User: A helical tryptophan stands out in this site on a bacterial integron cassette protein. How does my antibody Fv meet it?

Target: MKSKKNGKNTLKVEVQNISRHGFWLFVKDKEYFLTFKQFPWFKEAKVSEIQNVQLNHEHHINWPSLDIDLELEALEKPEKYPMFYK

Starting Fv: VH: EVKLVESGGDLVKPGGSLKLSCAASGFTFSDYIMSWVRQTPDKRLEWVATINPDGDETYYPDSVKGRFTISRDNAKNTLYLQMSSLKSEDTAMYYCARNDESLPLAMEYWGQGTTVTVSS VL: DIELTQSPSSLTVTAGEKVTMSCKSSQSLKNSLFSQNALTWYQQKPGQPPKLLIYWASIRDSGVPDRFTGSGSGRDFTLTISSVQAEDLAVYYCQNSLVVPPTFGAGTKLELK

Backbone model:
């Protein structure tokens, strides 16, 4: 389904371009690629479940159909170092 | 196929030193966090050391801090554990492990281990 | 440090039975950035190294049969084997994967009658 707006959508968060390796997540004006390797909770999810995403309080990303919650901060920090987990 | 092969385990006296090696193959070694985990004779597992991919950040529990040094040579695909001031409680099977990409404190792959015995 | 208490210390079962074992943490293992539980399960068969079984409390590692199910949250976690096979005889360890030091439970030994 094509968007009504050229190159800019009105949603605060949207999933795009789901592939075998992951998907693109658009959050406000930034894009993030979430691999299934780094975010294994999505690995067995249906397309419709991954696309059902919302942004709460400008920083909390939620997939209600999957019961997955992700802080925006987690997308902006490397996940390979143990000291990033709190 | 990910393969981790430990070597250098031996019988040593208290206060002695020993250097363990782990040869890695089947993956891009320099991309991964690596760890040493030991299993004592009572079968309990204890984390010993972790090193980041670049080798410039290392982490240890208080039980070995100051006595053990984890290091890596990314050109040789080899992980090391330099042990000094060894105590009888350091007697264990020492495993080399590759940490998981999504959960870095989890050990995704383990080697077969090398045995260190510290005895008078 | 986070302590993990596994129970029971051993189980003896008949092949085909359902088994459940517990791992209780002294602190919540919920990761605040991912809102997921950083609890890992390992299987160690006799004479072998530990093998990753389940991570993030409920995600099976590649090649792990679907009879293995990890569940729980916060401080209370369960590993369930829906129909035990002979090759499942092992010691099962849970691990805190949330914070340094990553600590292990004492294990639950699964034996066949």
């Amino acid at each position: 389904m094509k968007s009504k707006k050229n190159g800019k959508n009105t949603l605060k968060v949207e999933v795009q371009n789901i592939s075998r390796h992951g998907f693109w997540l658009f959050v406000k004006d930034k894009e993030y690629f979430l691999t299934f390797k780094q975010f294994p909770w999505f690995k067995e999810a249906k397309v419709s479940e991954i696309q059902n995403v919302q942004l709460n309080h400008e920083h909390h990303i939620n997939w209600p159909s999957l019961d997955i919650d992700l802080e925006l901060e987690a997308l902006e920090k490397p996940e390979k170092y143990p000291m990033f987990y709190k | 196929e990910v393969k981790l092969v430990e070597s250098g385990g031996d019988l040593v006296k208290p206060g002695g030193s020993l250097k363990l090696s782990c040869a890695a193959s089947g993956f891009t070694f320099s991309d991964y966090i690596m760890s040493w985990v030991r299993q004592t004779p009572d079968k309990r597992l204890e984390w010993v050391a972790t090193i980041n991919p670049d080798g410039d950040e290392t982490y240890y529990p208080d039980s070995v801090k100051g006595r053990f040094t984890i290091s890596r040579d990314n050109a040789k695909n080899t992980l090391y554990l330099q042990m000094s001031s060894l105590k009888s409680e350091d007697t264990a099977m020492y495993y080399c492990a590759r940490n998981d990409e999504s959960l870095p404190l989890a050990m995704e792959y383990w080697g077969q281990g090398t045995t260190v015995t510290v005895s008078s | 440090d986070i302590e993990l208490t596994q129970s029971p210390s051993s189980l003896t079962v008949t092949a085909g039975e359902k088994v459940t074992m517990s791992c209780k943490s002294s602190q919540s293992l919920k990761n605040s950035l991912f809102s997921q539980n950083a609890l890992t399960w390992y299987q160690q068969k006799p004479g072998q190294p530990p093998k990753l079984l389940i991570y993030w409390a409920s995600i099976r590692d590649s090649g792990v049969p679907d009879r293995f199910t990890g569940s729980g949250s916060g401080r209370d976690f369960t590993l369930t084997i829906s129909s035990v096979q002979a090759e499942d005889l092992a010691v099962y360890y849970c691990q805190n994967s949330l914070v340094v030091p990553p600590t292990f439970g004492a294990g639950t030994k699964l034996e066949l009658k």

Expert: The complexes are modelled, so structures and binding outcomes alike are predictions, not measurements. Numbering runs sequentially along each chain; H: and L: mark the binder's heavy and light chains, and target residues have no prefix.

The light chain surrounds that tryptophan, Trp41, and its neighbour Pro40, while CDR-L1 pairs backbones with strand residue Glu71. The heavy chain reaches Lys37 and the stretch from Lys80 to Met83. Each variant builds on the incumbent, the best design so far.

User: What about H:aspartate 31 to methionine, L:leucine 33 to proline and L:serine 35 to threonine?

Expert: Predicted binding is much weaker, with no reliable pose. Proline lacks an amide hydrogen and restricts the backbone, so it may disrupt L:Leu33's pairing with Glu71, though no substitution is isolated.

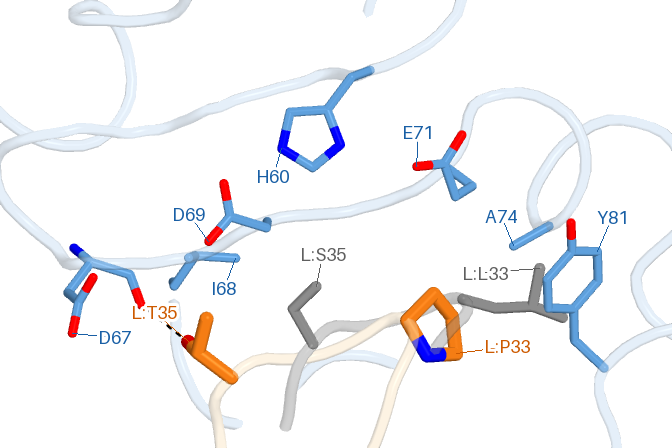
L:leucine 33 to proline and L:serine 35 to threonine near Asp69 and Glu71, with old side chains gray, new ones orange and target residues blue. Dashes in these pictures mark polar contacts in a single prediction; the description keeps to bonds found in a majority of the models.

User: H:leucine 105 to proline, L:asparagine 31 to aspartate and L:phenylalanine 34 to leucine?

Expert: This variant outperforms in silico and becomes the incumbent. L:Phe34 contacts Phe39, Trp41, Leu70 and Ala74; the smaller leucine keeps only Trp41. H:Pro105 now grazes Phe84, and L:Asp31 brushes Tyr81 instead of Lys86. These sparse contacts don't explain the gain, but the pose also shifts.

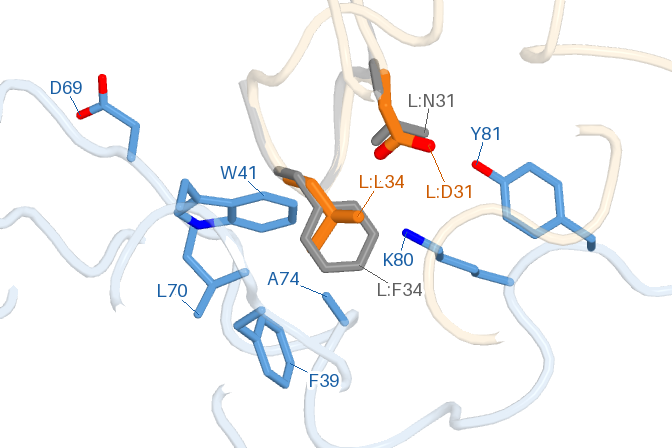
L:phenylalanine 34 to leucine and L:asparagine 31 to aspartate near Trp41 and Tyr81.

User: L:serine 35 to threonine with L:isoleucine 59 to methionine?

Expert: The predicted effect is negative. Threonine adds a hydrogen bond to Asp69's backbone, but in CDR-L2, methionine keeps Trp41 and loses Pro40. That lost packing may outweigh the bond.

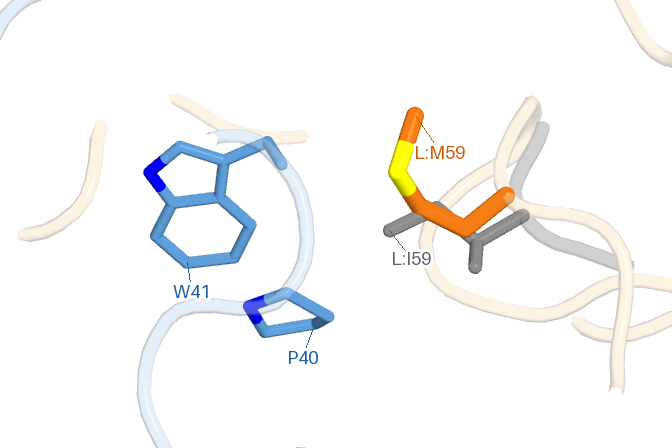
L:isoleucine 59 to methionine beside Pro40 and Trp41.

User: H:leucine 103 to isoleucine with L:serine 32 to histidine?

Expert: The pair is expected to reduce affinity. Neither H:Leu103 nor its replacement steadily touches the target, and both light-chain residues merely skim Glu71, leaving the decline unexplained.

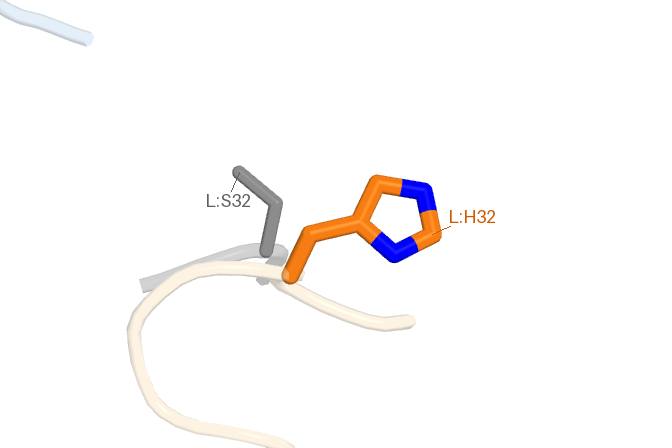
L:serine 32 to histidine, with no target residue close enough to draw.

User: H:asparagine 52 to aspartate with L:serine 97 to tyrosine?

Expert: This is far less likely to bind, by the model, and its placement is uncertain. Neither original residue holds the target in the incumbent, so lost contacts offer no explanation.

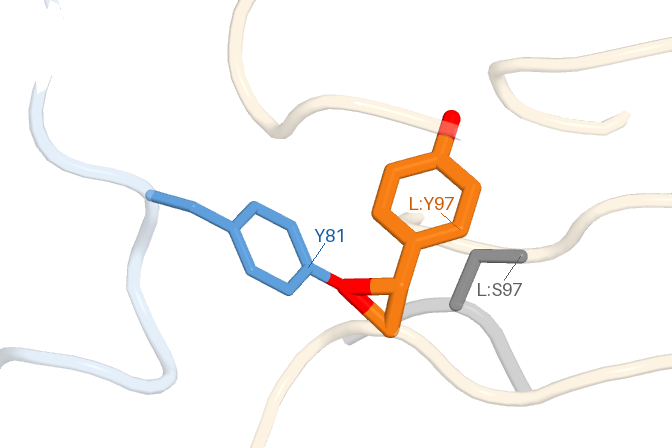
L:serine 97 to tyrosine near Tyr81.

User: H:tyrosine 59 to lysine with L:leucine 33 to asparagine?

Expert: Predicted binding is weaker. Lysine preserves the Met83 contact. Asparagine retains the backbone bond to Glu71 but gives up leucine's packing against Glu71 and Glu73, suggesting that the side chain matters too.

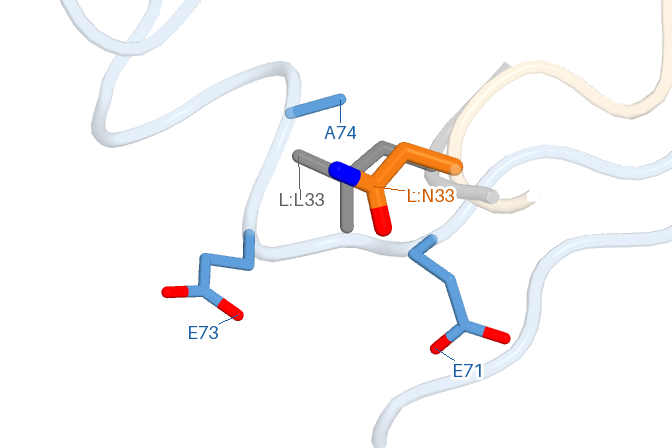
L:leucine 33 to asparagine beside Glu71 and Glu73.

User: H:threonine 50 to isoleucine with L:glutamine 36 to glutamate?

Expert: It underperforms in silico. Isoleucine reaches Phe84, glutamate adds a hydrogen bond to its Trp41 contact, and L:Asp31 gains a salt bridge with Lys80. The cost of partly burying a charge beside Trp41 may exceed these gains.

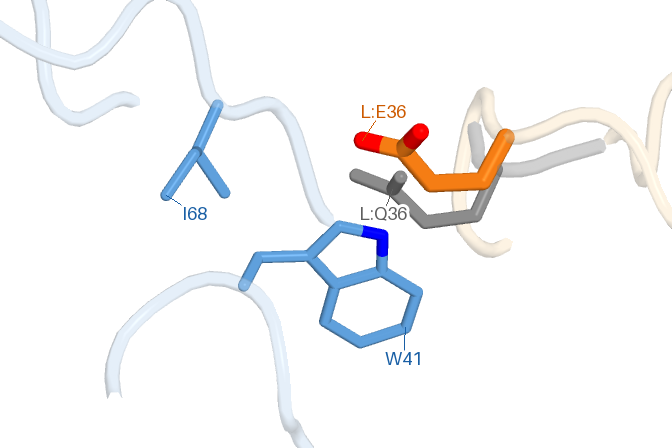
L:glutamine 36 to glutamate near Trp41 and Ile68.

User: H:glutamate 57 to asparagine with L:glutamine 36 to lysine?

Expert: Expected affinity falls. Neither heavy-chain residue engages the target, while lysine stays against Trp41 and adds a hydrogen bond to Asp67's backbone. Perhaps neutral glutamine suits this spot better than either charge.

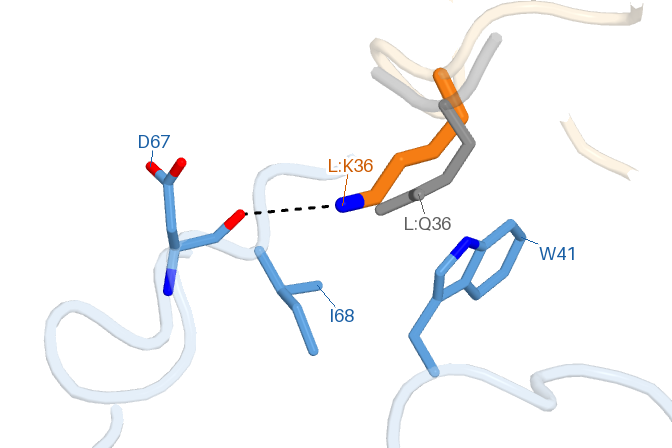
L:glutamine 36 to lysine near Trp41 and Asp67.

User: H:proline 105 to tryptophan with L:leucine 33 to glycine?

Expert: Binding is less likely, by the model. Tryptophan loses proline's faint touch on Phe84, and glycine keeps only the backbone bond to Glu71. Less packing and looser loops could both contribute.

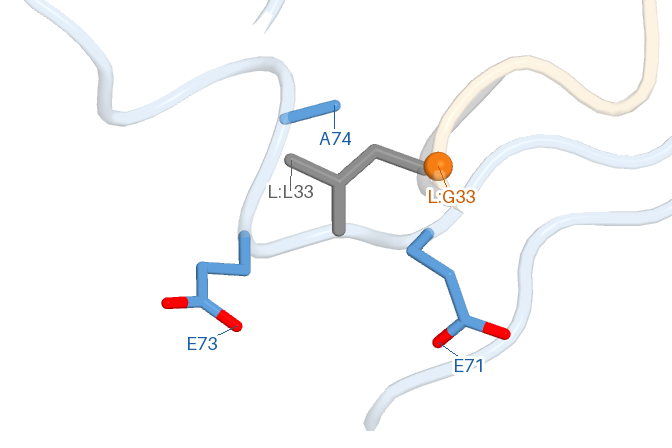
L:leucine 33 to glycine beside Glu71 and Glu73.

User: H:glutamate 101 to arginine with L:leucine 33 to alanine?

Expert: The predicted effect is strongly negative. CDR-H3's salt bridge with Lys37 gives way to neighbouring positive charges, a plausible cause. Alanine also trades Glu73 for Tyr81 while holding Glu71, so repulsion may not act alone.

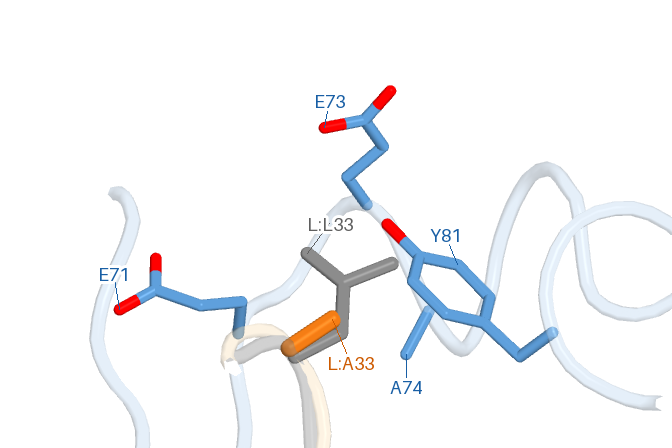
L:leucine 33 to alanine near Glu71, Glu73 and Tyr81.

User: H:threonine 50 to isoleucine with L:tyrosine 55 to valine?

Expert: Predicted binding is about unchanged, so the incumbent stays. Isoleucine finds no lasting contact this time, and valine loses the framework tyrosine's contact with Pro40, which seems dispensable in this shifted pose.

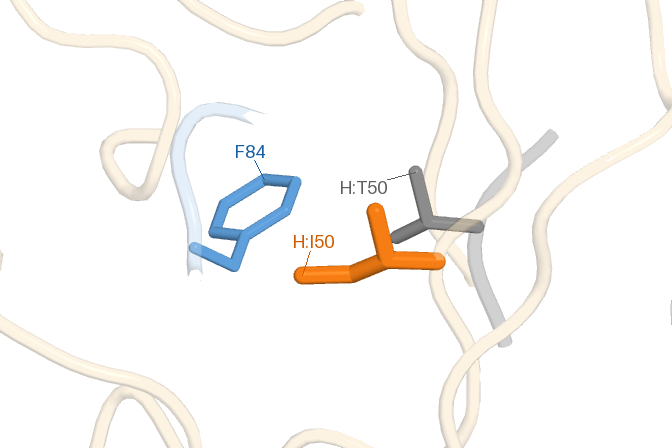
H:threonine 50 to isoleucine near Phe84.

User: H:proline 104 to arginine with L:serine 35 to glycine?

Expert: Together they are expected to enhance affinity greatly, and both carry forward. Where proline only grazes Phe84 and Tyr85, arginine lies against Tyr81. Neighbouring H:Leu103 now pairs backbones with Gln38 and packs against Gln38 and Phe39, while glycine largely releases Asp69. Either substitution could free its loop to settle better.

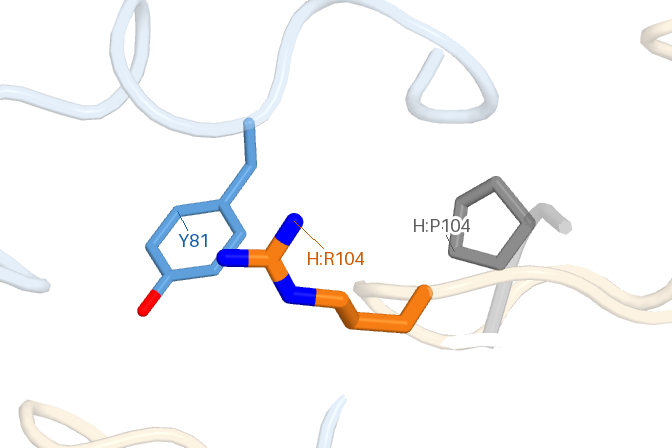
H:proline 104 to arginine beside Tyr81, with the old binder overlaid on the new pose.

User: H:isoleucine 33 to alanine, H:proline 105 to leucine and L:leucine 34 to phenylalanine?

Expert: This variant underperforms badly in silico, yielding no dependable pose. In the incumbent, all three positions touch aromatic rings: H:Ile33 meets Phe84 and Tyr85, H:Pro105 meets Phe84, and L:Leu34 meets Trp41 and Tyr81. Resizing them together probably spoils that fit.

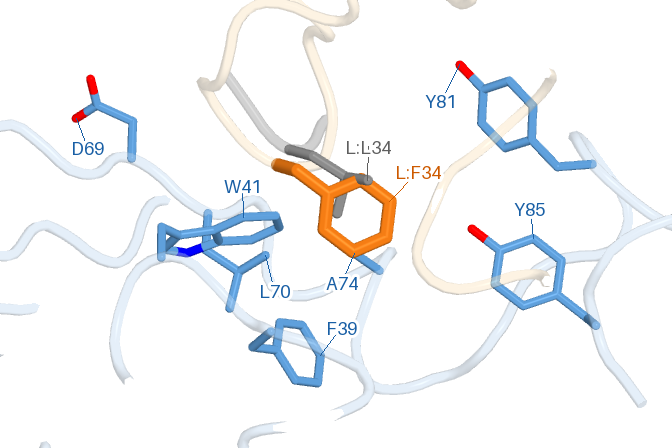
L:leucine 34 to phenylalanine near Trp41, Tyr81 and Tyr85.

User: H:serine 102 to alanine, L:leucine 34 to serine and L:tyrosine 55 to histidine?

Expert: Predicted binding is far weaker. H:Ala102 loses Pro40 and L:Ser34 loses Tyr81, although histidine keeps Pro40. H:Leu103 also releases Gln38, and H:Ile33 releases Tyr85, suggesting a broadly loosened interface.

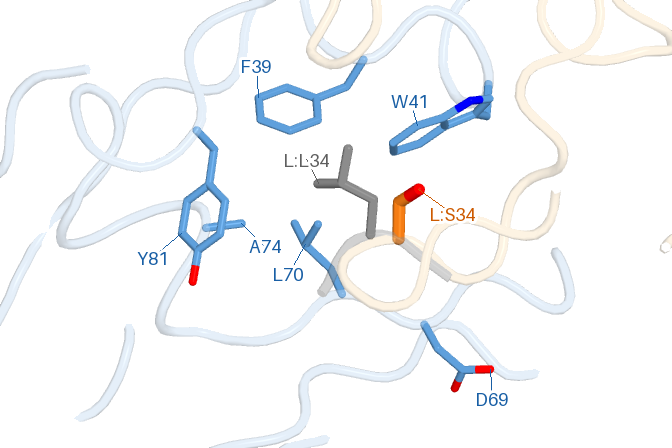
L:leucine 34 to serine near Trp41 and Tyr81.

User: H:proline 53 to glutamate with L:glutamine 36 to leucine?

Expert: They are expected to reduce affinity sharply. H:Pro53 rests against Lys86 and L:Gln36 against Trp41. Losing proline's rigidity or glutamine's polarity might matter, but there is no trustworthy new pose to check.

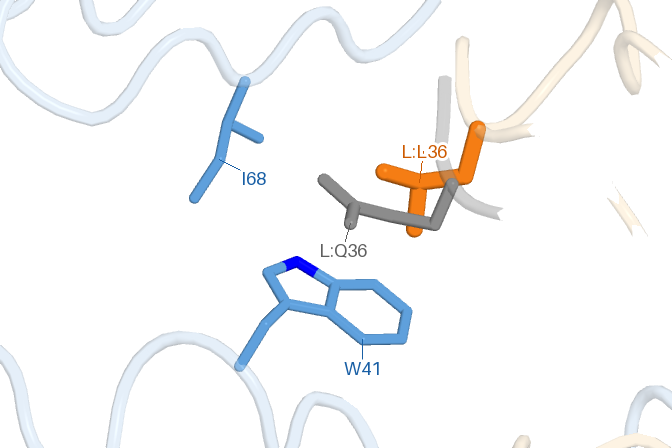
L:glutamine 36 to leucine near Trp41 and Ile68.

User: H:isoleucine 33 to alanine and L:leucine 34 to phenylalanine, keeping H:Pro105?

Expert: The predicted effect is again strongly negative, even with the proline retained. Phenylalanine regains Phe39, Leu70 and Ala74 but loses Tyr81, as do H:Arg104 and L:Asp31. Alanine exchanges Phe84 and Tyr85 for Met83. Holding this aromatic loop may matter more than reaching Leu70.

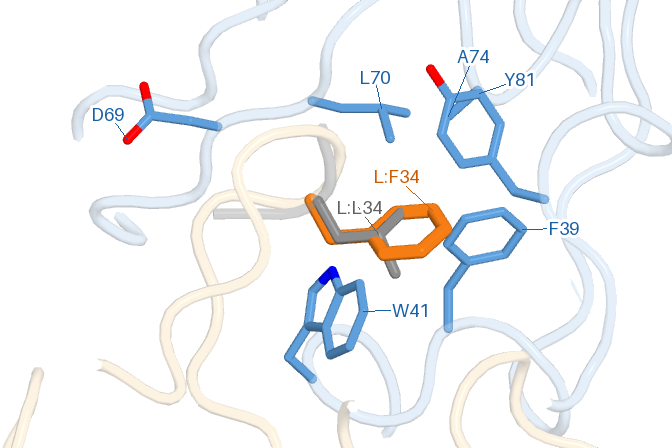
L:leucine 34 to phenylalanine among Phe39, Trp41, Leu70 and Tyr81.

User: H:tyrosine 59 to tryptophan with L:tryptophan 56 to valine?

Expert: The model makes binding much less likely and cannot place the antibody reliably. Valine is probably too small to cover Pro40 and Trp41 as L:Trp56 does, and the bulkier H:Trp59 might crowd tyrosine's partner, Met83.

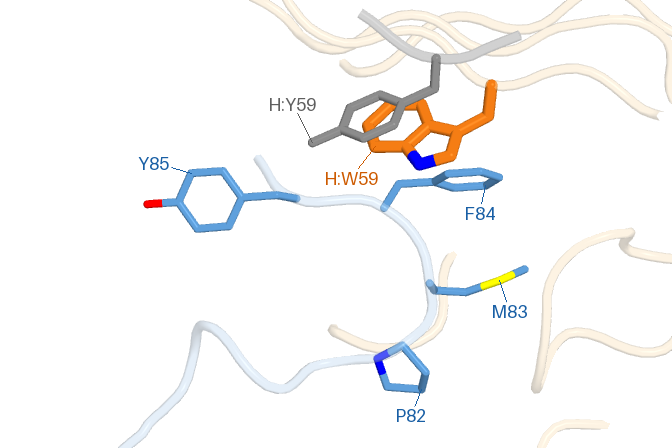
H:tyrosine 59 to tryptophan near Met83 and Phe84.

User: H:tyrosine 59 to asparagine with H:arginine 104 to histidine?

Expert: Predicted binding is stronger, making this the incumbent. Asparagine leaves Met83 to hydrogen-bond with Phe84's backbone and lie against Tyr85, which H:Glu57 also reaches. Histidine keeps Tyr81 and picks up Met83. These gains apparently outweigh losing H:Leu103's backbone bond to Gln38 and L:Val100's contact with Met83.

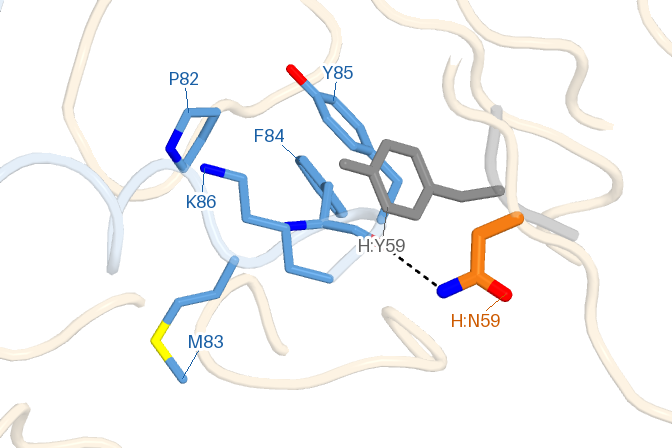
H:tyrosine 59 to asparagine near Met83, Phe84 and Tyr85.

User: Which design is best overall?

Expert: This incumbent, which far outperforms the start in silico and has a confidently predicted interface. It carries H:Asn59, H:His104, H:Pro105, L:Asp31, L:Leu34 and L:Gly35.

Final Fv: VH: EVKLVESGGDLVKPGGSLKLSCAASGFTFSDYIMSWVRQTPDKRLEWVATINPDGDETNYPDSVKGRFTISRDNAKNTLYLQMSSLKSEDTAMYYCARNDESLHPAMEYWGQGTTVTVSS VL: DIELTQSPSSLTVTAGEKVTMSCKSSQSLKDSLLGQNALTWYQQKPGQPPKLLIYWASIRDSGVPDRFTGSGSGRDFTLTISSVQAEDLAVYYCQNSLVVPPTFGAGTKLELK

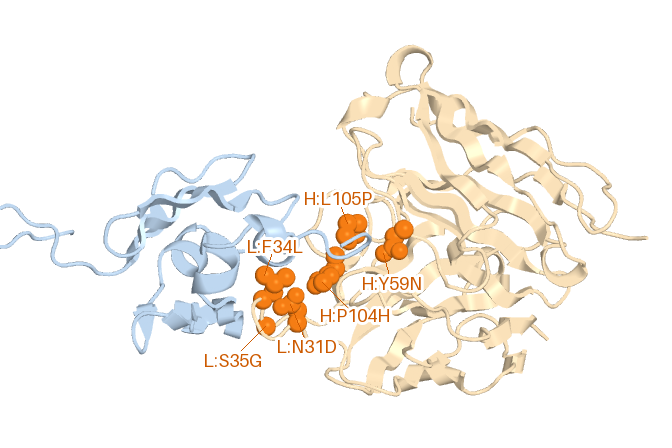
The final complex, with the target pale blue, the binder pale orange and substituted side chains as orange spheres.

User: What does this target want from a binder?

Expert: The predictions favor covering two aromatic patches, though grouped substitutions make individual preferences tentative. Around Pro40 and Trp41, they favor aromatic L:Trp56, branched L:Ile59 and neutral, polar L:Gln36, with medium-sized L:Leu34 bridging to Tyr81. From Tyr81 to Tyr85, they favor nonpolar H:Ile33 and H:Pro105, the ring of H:His104, and short hydrogen-bonding side chains at H:Asn59 and L:Asp31.

Alongside, they favor acidic H:Glu101 facing Lys37, small H:Ser102 and hydrophobic H:Leu103 along Gln38, L:Leu33 packing and pairing with Glu71, and flexible L:Gly35. They disfavor positive charge facing Lys37, either charge replacing L:Gln36, proline replacing L:Leu33, shrinking H:Ile33 or L:Trp56, and extra contacts gained at the expense of Tyr81.